The target, a DUF3010 domain-containing protein: MRTCGVEIKGSEALICVLAKENDVFDIRDVRQTRFVLPKNDDADTIRKFQFDFAKLMQDYQVDTIAIKERQQKGKFAGSPQGFKIEAALQLINDLRVVLLNPTAMKEQLKKNPLPIDFEDTGLKKFQETAFVTAYIELTHRTYNKV

The starting design, an 83-residue minibinder: HLTKKEKISLHAERLVEALKIAKEQGKKKAIGLKIKKKDFDKIIKNLEKEFEKKKDEIRAGKLTISELDKIAIEVIKEVKKSN

Computed backbone of the complex, before any changes:
């Protein structure tokens, strides 16, 4: 199983790919960890963004995209371009895409704590939320399978 | 099919096996961490010793999959730190 965790921040999708091979956890190195939606976000630009993202998922054999859900209103609301990114990812064919509620994420981390300090992962600091999002979804799928 | 306790014991074995396979394949990474080729044997040996020490806890189901992963990660970190 391979899960791509996504944090959408401003006009960017920030990612981390985690794998579980024979139930053993691993962090996958990928060629691109930031995907930017340009300001000129007409339909062709959004299609290219989606295609480039989907191509990376295919190349690294990702089966699930897990996106940290953002608020639509209030002080911490997601940007309009960020919701365009979210929709573009949700529309990728033949790929399971889930939104993870932040409250549910906190509860799941209590049940399945991280086995590694983020500083030891070798990941860039900007990937931390994506890493945690991927971990939660990956362990949720493993723990709740029959 | 496996009980919960059997799955936990199997997972401890799988962690050691993943390190052995990575060593045999000439890899420089296992379990999410970079590992120098010279360090694999010490990591494998130390992890096997650690799981032997915790054998009763593992068999009793007192350790989770996540806690086993953490033990393996800490063993790797300790060998890297000593070098």
């Amino acid at each position: 199983m391979r899960t791509c965790g996504v944090e959408i921040k401003g006009s960017e999708a920030l990612i981390c790919v985690l794998a579980k091979e024979n139930d053993v956890f691993d962090i996958r190195d990928v060629r691109q960890t930031r995907f930017v939606l340009p300001k000129n976000d007409d339909a062709d630009t959004i299609r290219k963004f989606q295609f480039d993202f989907a191509k990376l998922m295919q190349d690294y054999q990702v089966d699930t995209i897990a996106i940290k859900e953002r608020q639509q209103k209030g002080k911490f609301a997601g940007s309009p371009q960020g919701f365009k990114i979210e929709a573009a990812l949700q529309l990728i064919n033949d790929l399971r895409v889930v939104l993870l509620n932040p409250t549910a994420m906190k509860e799941q981390l209590k049940k399945n704590p991280l086995p590694i300090d983020f500083e030891d992962t070798g990941l860039k600091k900007f990937q931390e939320t994506a890493f945690v999002t991927a971990y939660i979804e990956l362990t949720h799928r493993t723990y709740n399978k029959v | 099919h496996l009980t919960k306790k059997e799955k936990i014991s199997l997972h401890a074995e799988r962690l050691v096996e993943a390190l052995k396979i990575a060593k045999e394949q000439g890899k420089k990474k296992a379990i999410g961490l970079k590992i120098k080729k010279k360090d694999f044997d010490k990591i494998i040996k130390n992890l096997e010793k650690e799981f032997e020490k915790k054998k009763d806890e593992i068999r009793a189901g007192k350790l989770t999959i996540s806690e086993l992963d953490k033990i393996a990660i800490e063993v790797i970190k300790e060998v890297k730190k000593s070098n």

The site centered on two target loops. One set the hydrophobic Val24 and Phe25 among the acidic Asp23, Asp26 and Asp29, and faced the binder's first helix and the loop following it. The other, bearing Pro113, Pro115 and Ile116 and leading into a helix at Asp120, faced mainly the binder's third helix. All structures and binding effects described here were computed rather than measured, and may be mistaken.

The first candidate, Leu33→Tyr, replaced a binder loop residue that rested against the target's Ile116 and Asp120. The result was a large predicted loss. No reliable binding arrangement emerged, but a plausible reason is that the bigger, hydroxyl-bearing ring did not fit where leucine had.

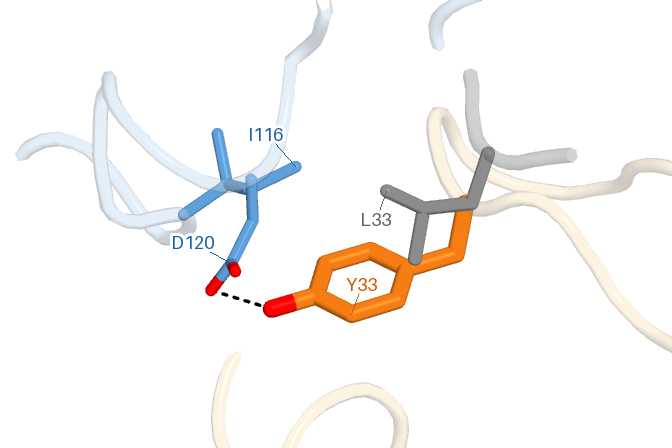
Leu33→Tyr is shown by the target's Ile116 and Asp120, with the old side chain gray, the new one orange and target residues blue. Only one of the repeated predictions is pictured each time, with dashes for its possible hydrogen bonds; the description keeps to bonds found in a majority of the models.

Lys29→Pro, in the same loop, removed a lysine that hydrogen-bonded to the backbone of the target's Ile27 and formed a salt bridge with Asp29. Predicted binding was reduced. The binder's placement became uncertain; proline lacks both a charge and a backbone NH, and probably could not sustain these polar contacts.

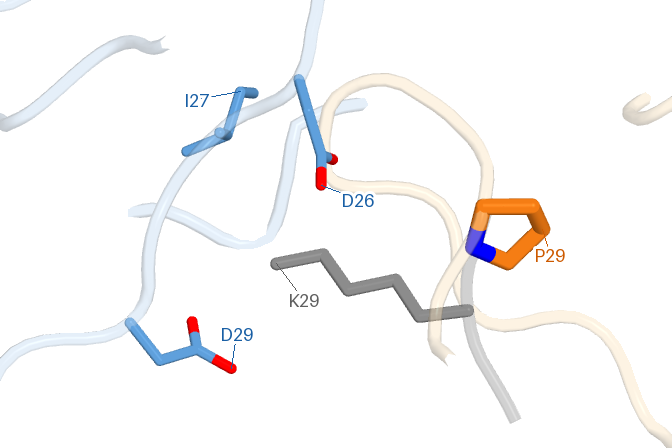
Lys29→Pro is laid onto the earlier design's pose, near the target's Asp26, Ile27 and Asp29.

Leu15→Tyr + Ser66→Val + Lys70→Met altered residues that respectively touched the target's Val24, hydrogen-bonded to the Pro113 backbone and lay against Pro115. The calculation disfavored the combination and settled on no clear complex. Losing the serine hydroxyl or the lysine charge may have mattered, but neither could be separated from the added bulk at position 15.

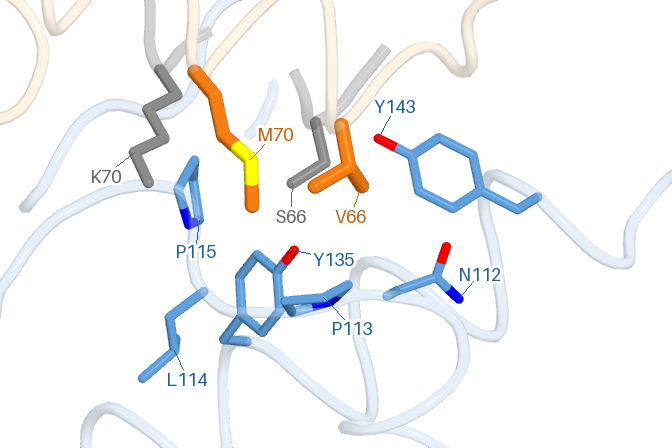
Ser66→Val + Lys70→Met appear with the target's Asn112 to Pro115, Tyr135 and Tyr143.

His11→Arg changed a first-helix residue lying against the target's Asp23 and Val24. It was predicted to diminish binding sharply. Although arginine might seem suited to a nearby aspartate, no dependable interface was modelled, which suggests that a compact shape mattered more here than positive charge.

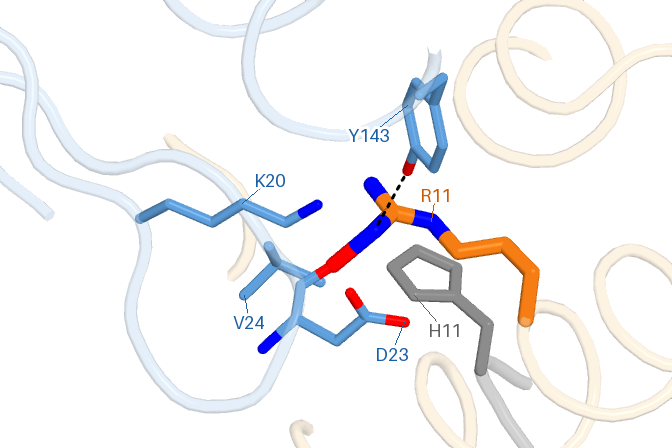
His11→Arg is shown with the target's Lys20, Asp23, Val24 and Tyr143.

Still working from the starting design, the next candidate combined Ile31→Phe + Lys70→Arg + Ile73→Val. In the binder's loop, Ile31 only grazed the target's Val24, Phe25 and Asp26; on the third helix, Lys70 met the target's Pro115, and Ile73 met both Pro115 and Ile116. A large predicted gain made this the best design so far, and all three substitutions were carried forward.

Phe31 settled against the target's Val24 and Phe25, with a hydrogen bond between its backbone and that of Phe25. Arg70 lay along the target's Pro115 and Ile116, hydrogen-bonded to the backbone of Leu114 and Pro115, and formed a salt bridge with Asp117. Val73 kept the isoleucine's partners. A closer fit to both target loops probably explained the gain, though each substitution's share was unknown.

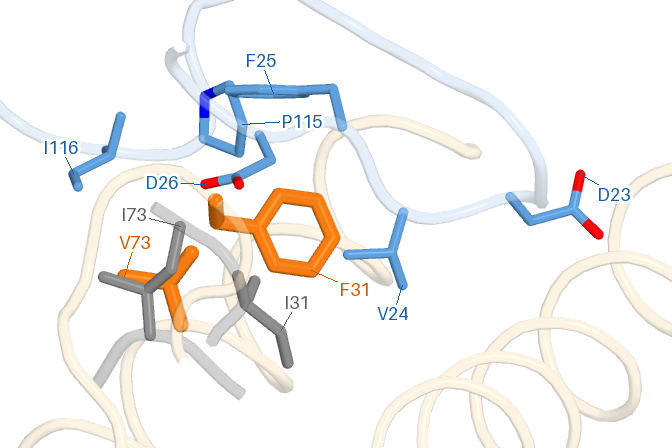
Ile31→Phe + Ile73→Val are shown with the target's Asp23 to Asp26, Pro115 and Ile116.

Arg70→Val replaced the arginine that spanned the target from Leu114 to Asp117. The calculation strongly disfavored it. Valine touched only Pro115, and the binder's Val73 lost contact with Ile116. The position apparently needed both reach and hydrogen-bond donors, which a short hydrocarbon side chain cannot supply.

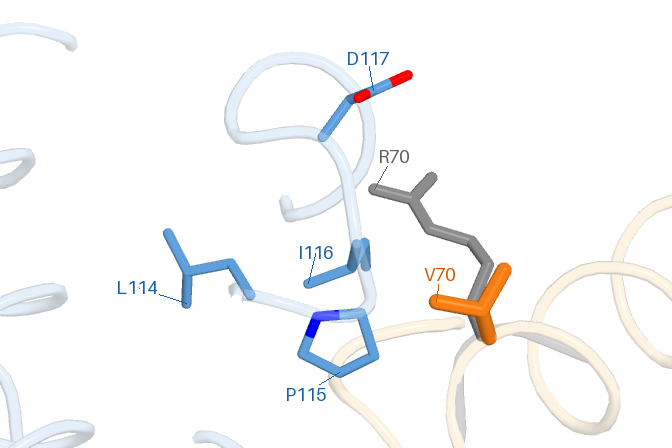
Arg70→Val sits beside the target's Leu114, Pro115, Ile116 and Asp117.

Lys55→Arg exchanged basic residues on the binder's second helix, where the lysine had no lasting contact with the target. Predicted binding was essentially unchanged. Arginine likewise stayed clear of the interface, the likely reason it mattered little, and was not kept.

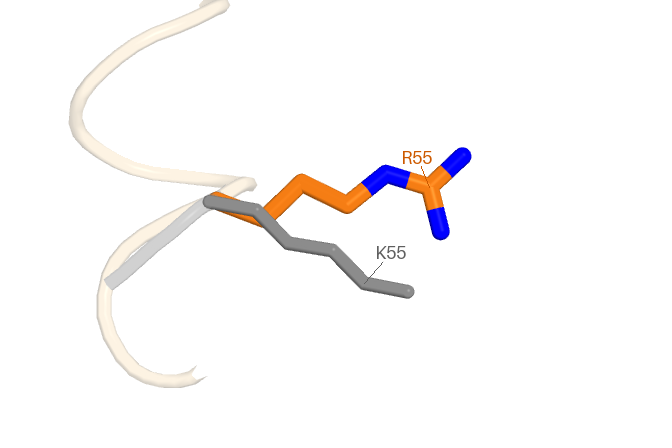
Lys55→Arg is shown with no target residue near enough to draw.

Phe31→Met took away the loop ring that rested on the target's Val24 and Phe25. The calculation showed no real preference, and Phe31 stayed. Methionine reproduced both the packing and the backbone hydrogen bond, suggesting that an aromatic ring was not essential. Elsewhere, a hydrogen bond from the binder's Asp69 to the target's Tyr143 disappeared without evident net cost.

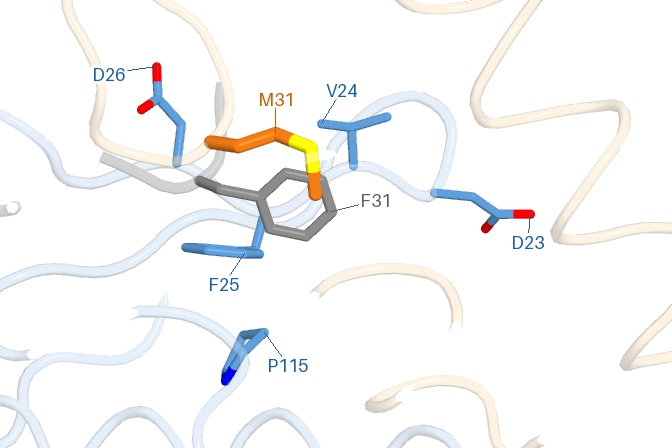
Phe31→Met is drawn with the target's Asp23 to Asp26 and Pro115.

Leu15→Ile + Ala18→Leu + Phe31→Lys changed residues clustered around the target's Val24, which Leu15 brushed and Ala18 and Phe31 contacted more closely. Predicted binding was greatly reduced, and the binder had no well-defined position. A charge facing Val24 and Phe25 may have been unwelcome, although crowding by Leu18 or the branching of Ile15 could also have contributed.

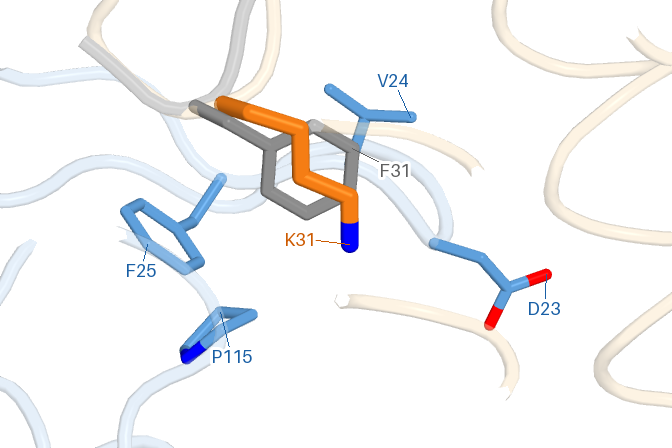
Phe31→Lys is laid onto the earlier design's pose, with the target's Asp23, Val24, Phe25 and Pro115.

Lys27→Asn shortened a binder loop residue that only skimmed the target's Glu21. Predicted binding stayed about level, and the lysine was retained. Asparagine made no persistent contact, but there had apparently been little to lose.

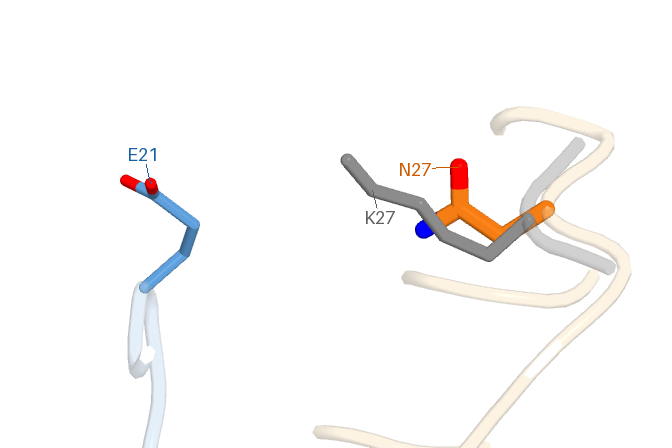
Lys27→Asn is shown with the target's Glu21.

Lys29→Tyr + Ser66→Phe + Asp69→Phe put aromatic rings at polar positions. Lys29 had engaged the target's Asp26, Ile27 and Asp29, Ser66 its Asn112 and Pro113, and Asp69 its Pro115 and Tyr143. A large predicted loss followed, with no trustworthy model of the complex. Trading a salt bridge and hydrogen bonds for bulk was the likely cause, though no single substitution could be blamed.

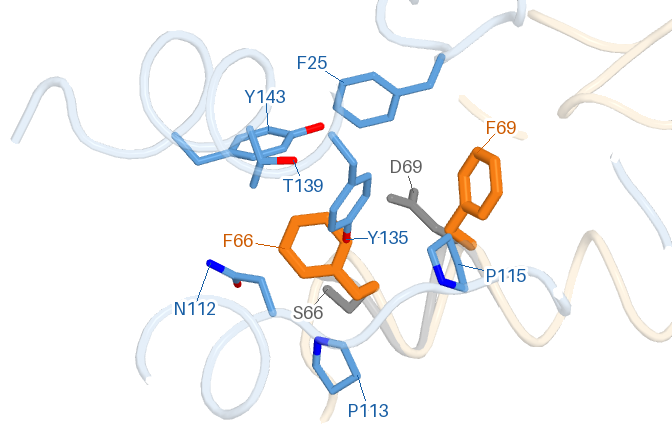
Ser66→Phe + Asp69→Phe appear among target residues including Asn112, Pro113, Pro115, Tyr135 and Tyr143.

Ile65→His altered a third-helix residue that leaned on the target's Tyr143. It was favored by the calculation and became part of the best design so far. Histidine kept that contact, while the neighboring Ser66 gained a hydrogen bond to the target's Asn112. A flat, polar ring may have suited the tyrosine and let this part of the helix sit more favorably.

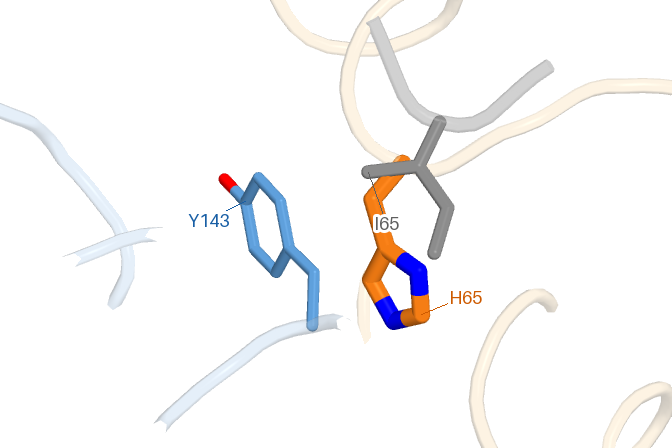
Ile65→His is shown beside the target's Tyr143.

In His11→Phe + Leu15→His + Asp69→Met, the outgoing His11 had hydrogen-bonded to the target's Asp23 and touched Tyr143, Leu15 had touched Asp23, and Asp69 had met Pro115 and hydrogen-bonded to Tyr143. The set was predicted to diminish binding greatly. Phe11 retained only Tyr143, His15 scarcely reached Asp23, and Met69 lay against the target's Phe25 and Pro115. The new hydrophobic contact seemingly could not offset the combined losses around Asp23 and Tyr143.

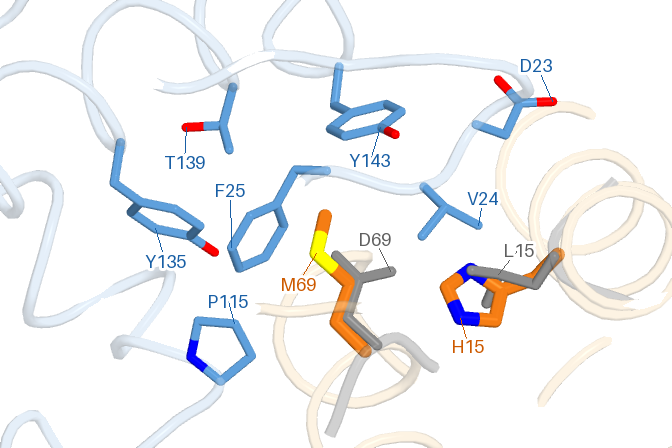
Asp69→Met + Leu15→His are drawn with target residues including Asp23, Phe25, Pro115 and Tyr143.

Asp69→Glu lengthened by one methylene the acid that touched the target's Pro115 and hydrogen-bonded to Tyr143. This brought a predicted loss. Glutamate kept both contacts and added a salt bridge to the target's Lys20, but the binder's His11 lost its hydrogen bond to Asp23, and Ser66 lost those to Asn112 and Tyr135. The extra length probably disturbed the surrounding fit by more than the new ion pair repaid.

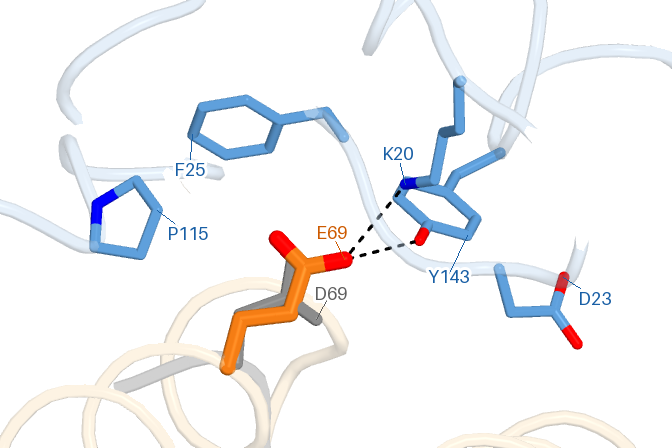
Asp69→Glu is shown with the target's Lys20, Asp23, Phe25, Pro115 and Tyr143.

His11→Met + Lys38→Glu + Val73→Thr changed the histidine contacting the target's Asp23 and Tyr143, a second-helix lysine away from the interface, and the valine on the target's Pro115 and Ile116. This candidate was heavily disfavored by the calculation. Met11 made only glancing contact, and Thr73 exchanged hydrophobic packing for a hydrogen bond to the Pro115 backbone. Glu38 remained out of contact, so the other two substitutions were the likelier causes. New salt bridges elsewhere did not compensate.

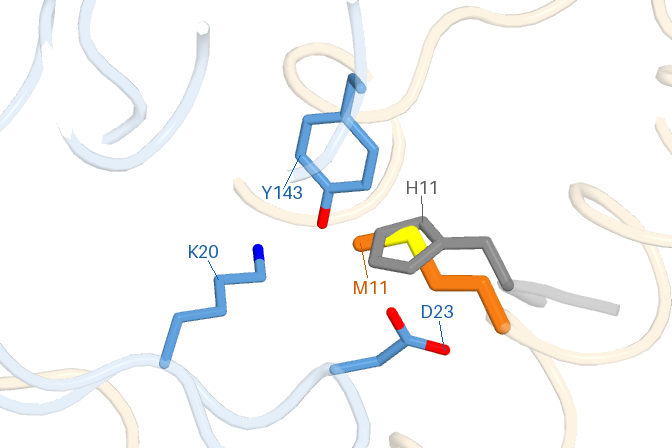
His11→Met appears with the target's Lys20, Asp23 and Tyr143.

Arg14→Leu replaced a first-helix arginine that lay against the target's Asp23 but no longer formed the salt bridge seen in the starting design. Predicted binding was improved, and the substitution joined the best design so far. Leucine also lay against Asp23, so the contacts did not explain the gain.

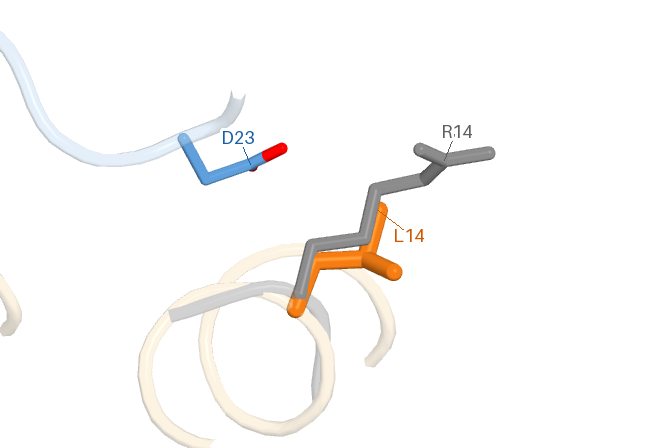
Arg14→Leu is shown next to the target's Asp23.

Ala18→Gly removed a first-helix methyl group that touched the target's Asn22 and Val24. Predicted binding was little changed, and alanine was kept. Glycine hardly reached either residue, and the binder's His11 lost its hydrogen bond to Asp23. New contacts, from the binder's Ile21 to Asn22 and from its Lys27 to the target's Glu21, may have balanced the losses.

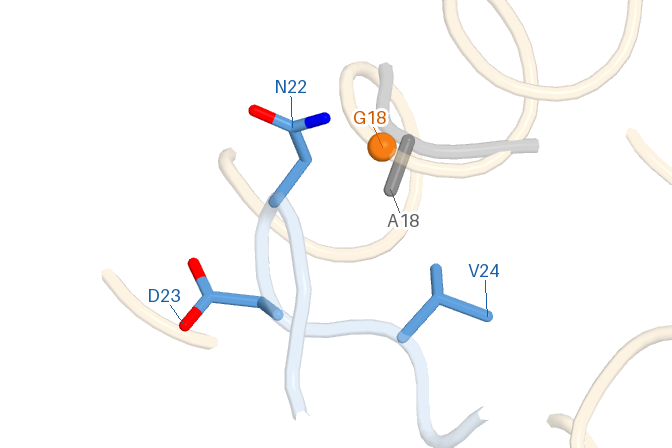
Ala18→Gly is drawn with the target's Asn22, Asp23 and Val24.

The best design overall carried Arg14→Leu + Ile31→Phe + Ile65→His + Lys70→Arg + Ile73→Val. It showed a large predicted gain over the start and a well-defined modelled interface.

Its sequence: HLTKKEKISLHAELLVEALKIAKEQGKKKAFGLKIKKKDFDKIIKNLEKEFEKKKDEIRAGKLTHSELDRIAVEVIKEVKKSN

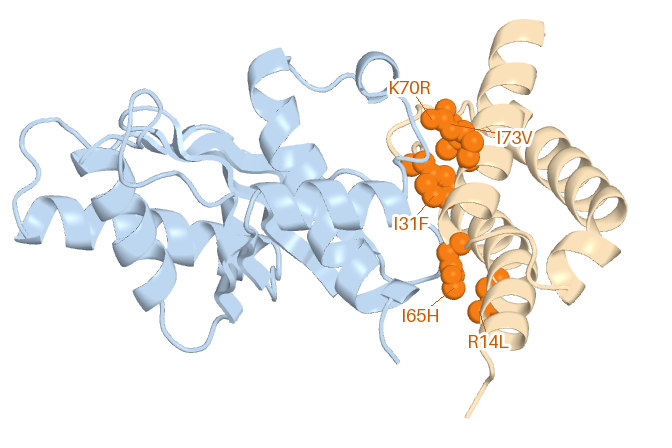
The whole final complex is shown with the target pale blue, the binder pale orange and the side chains that differ from the start as orange spheres.

Taken together, the predictions favored a binder that held both target loops through side-chain packing and hydrogen bonds to their backbones. At the acidic loop, they favored a sizable hydrophobic residue at binder position 31, phenylalanine or methionine, against the target's Val24 and Phe25, with lysine at 29 reaching Asp29. On the first helix, they preferred histidine at 11, between the target's Asp23 and Tyr143, and leucine over arginine at 14. At the proline-bearing loop, they favored arginine at 70 for the target's backbone and Asp117, with modest aliphatic residues at 33 and 73 around Ile116. The binder's compact, polar His65, Ser66 and Asp69 suited the target's Asn112, Tyr135 and Tyr143.

The substitutions tried singly at binder positions 18, 27 and 55 made little predicted difference. The calculation disfavored tyrosine at 33, proline at 29, arginine at 11, valine at 70 and a longer acid at 69, as well as combinations that replaced polar interface residues with hydrophobic ones. Extra salt bridges brought no predicted gain when the neighboring fit suffered.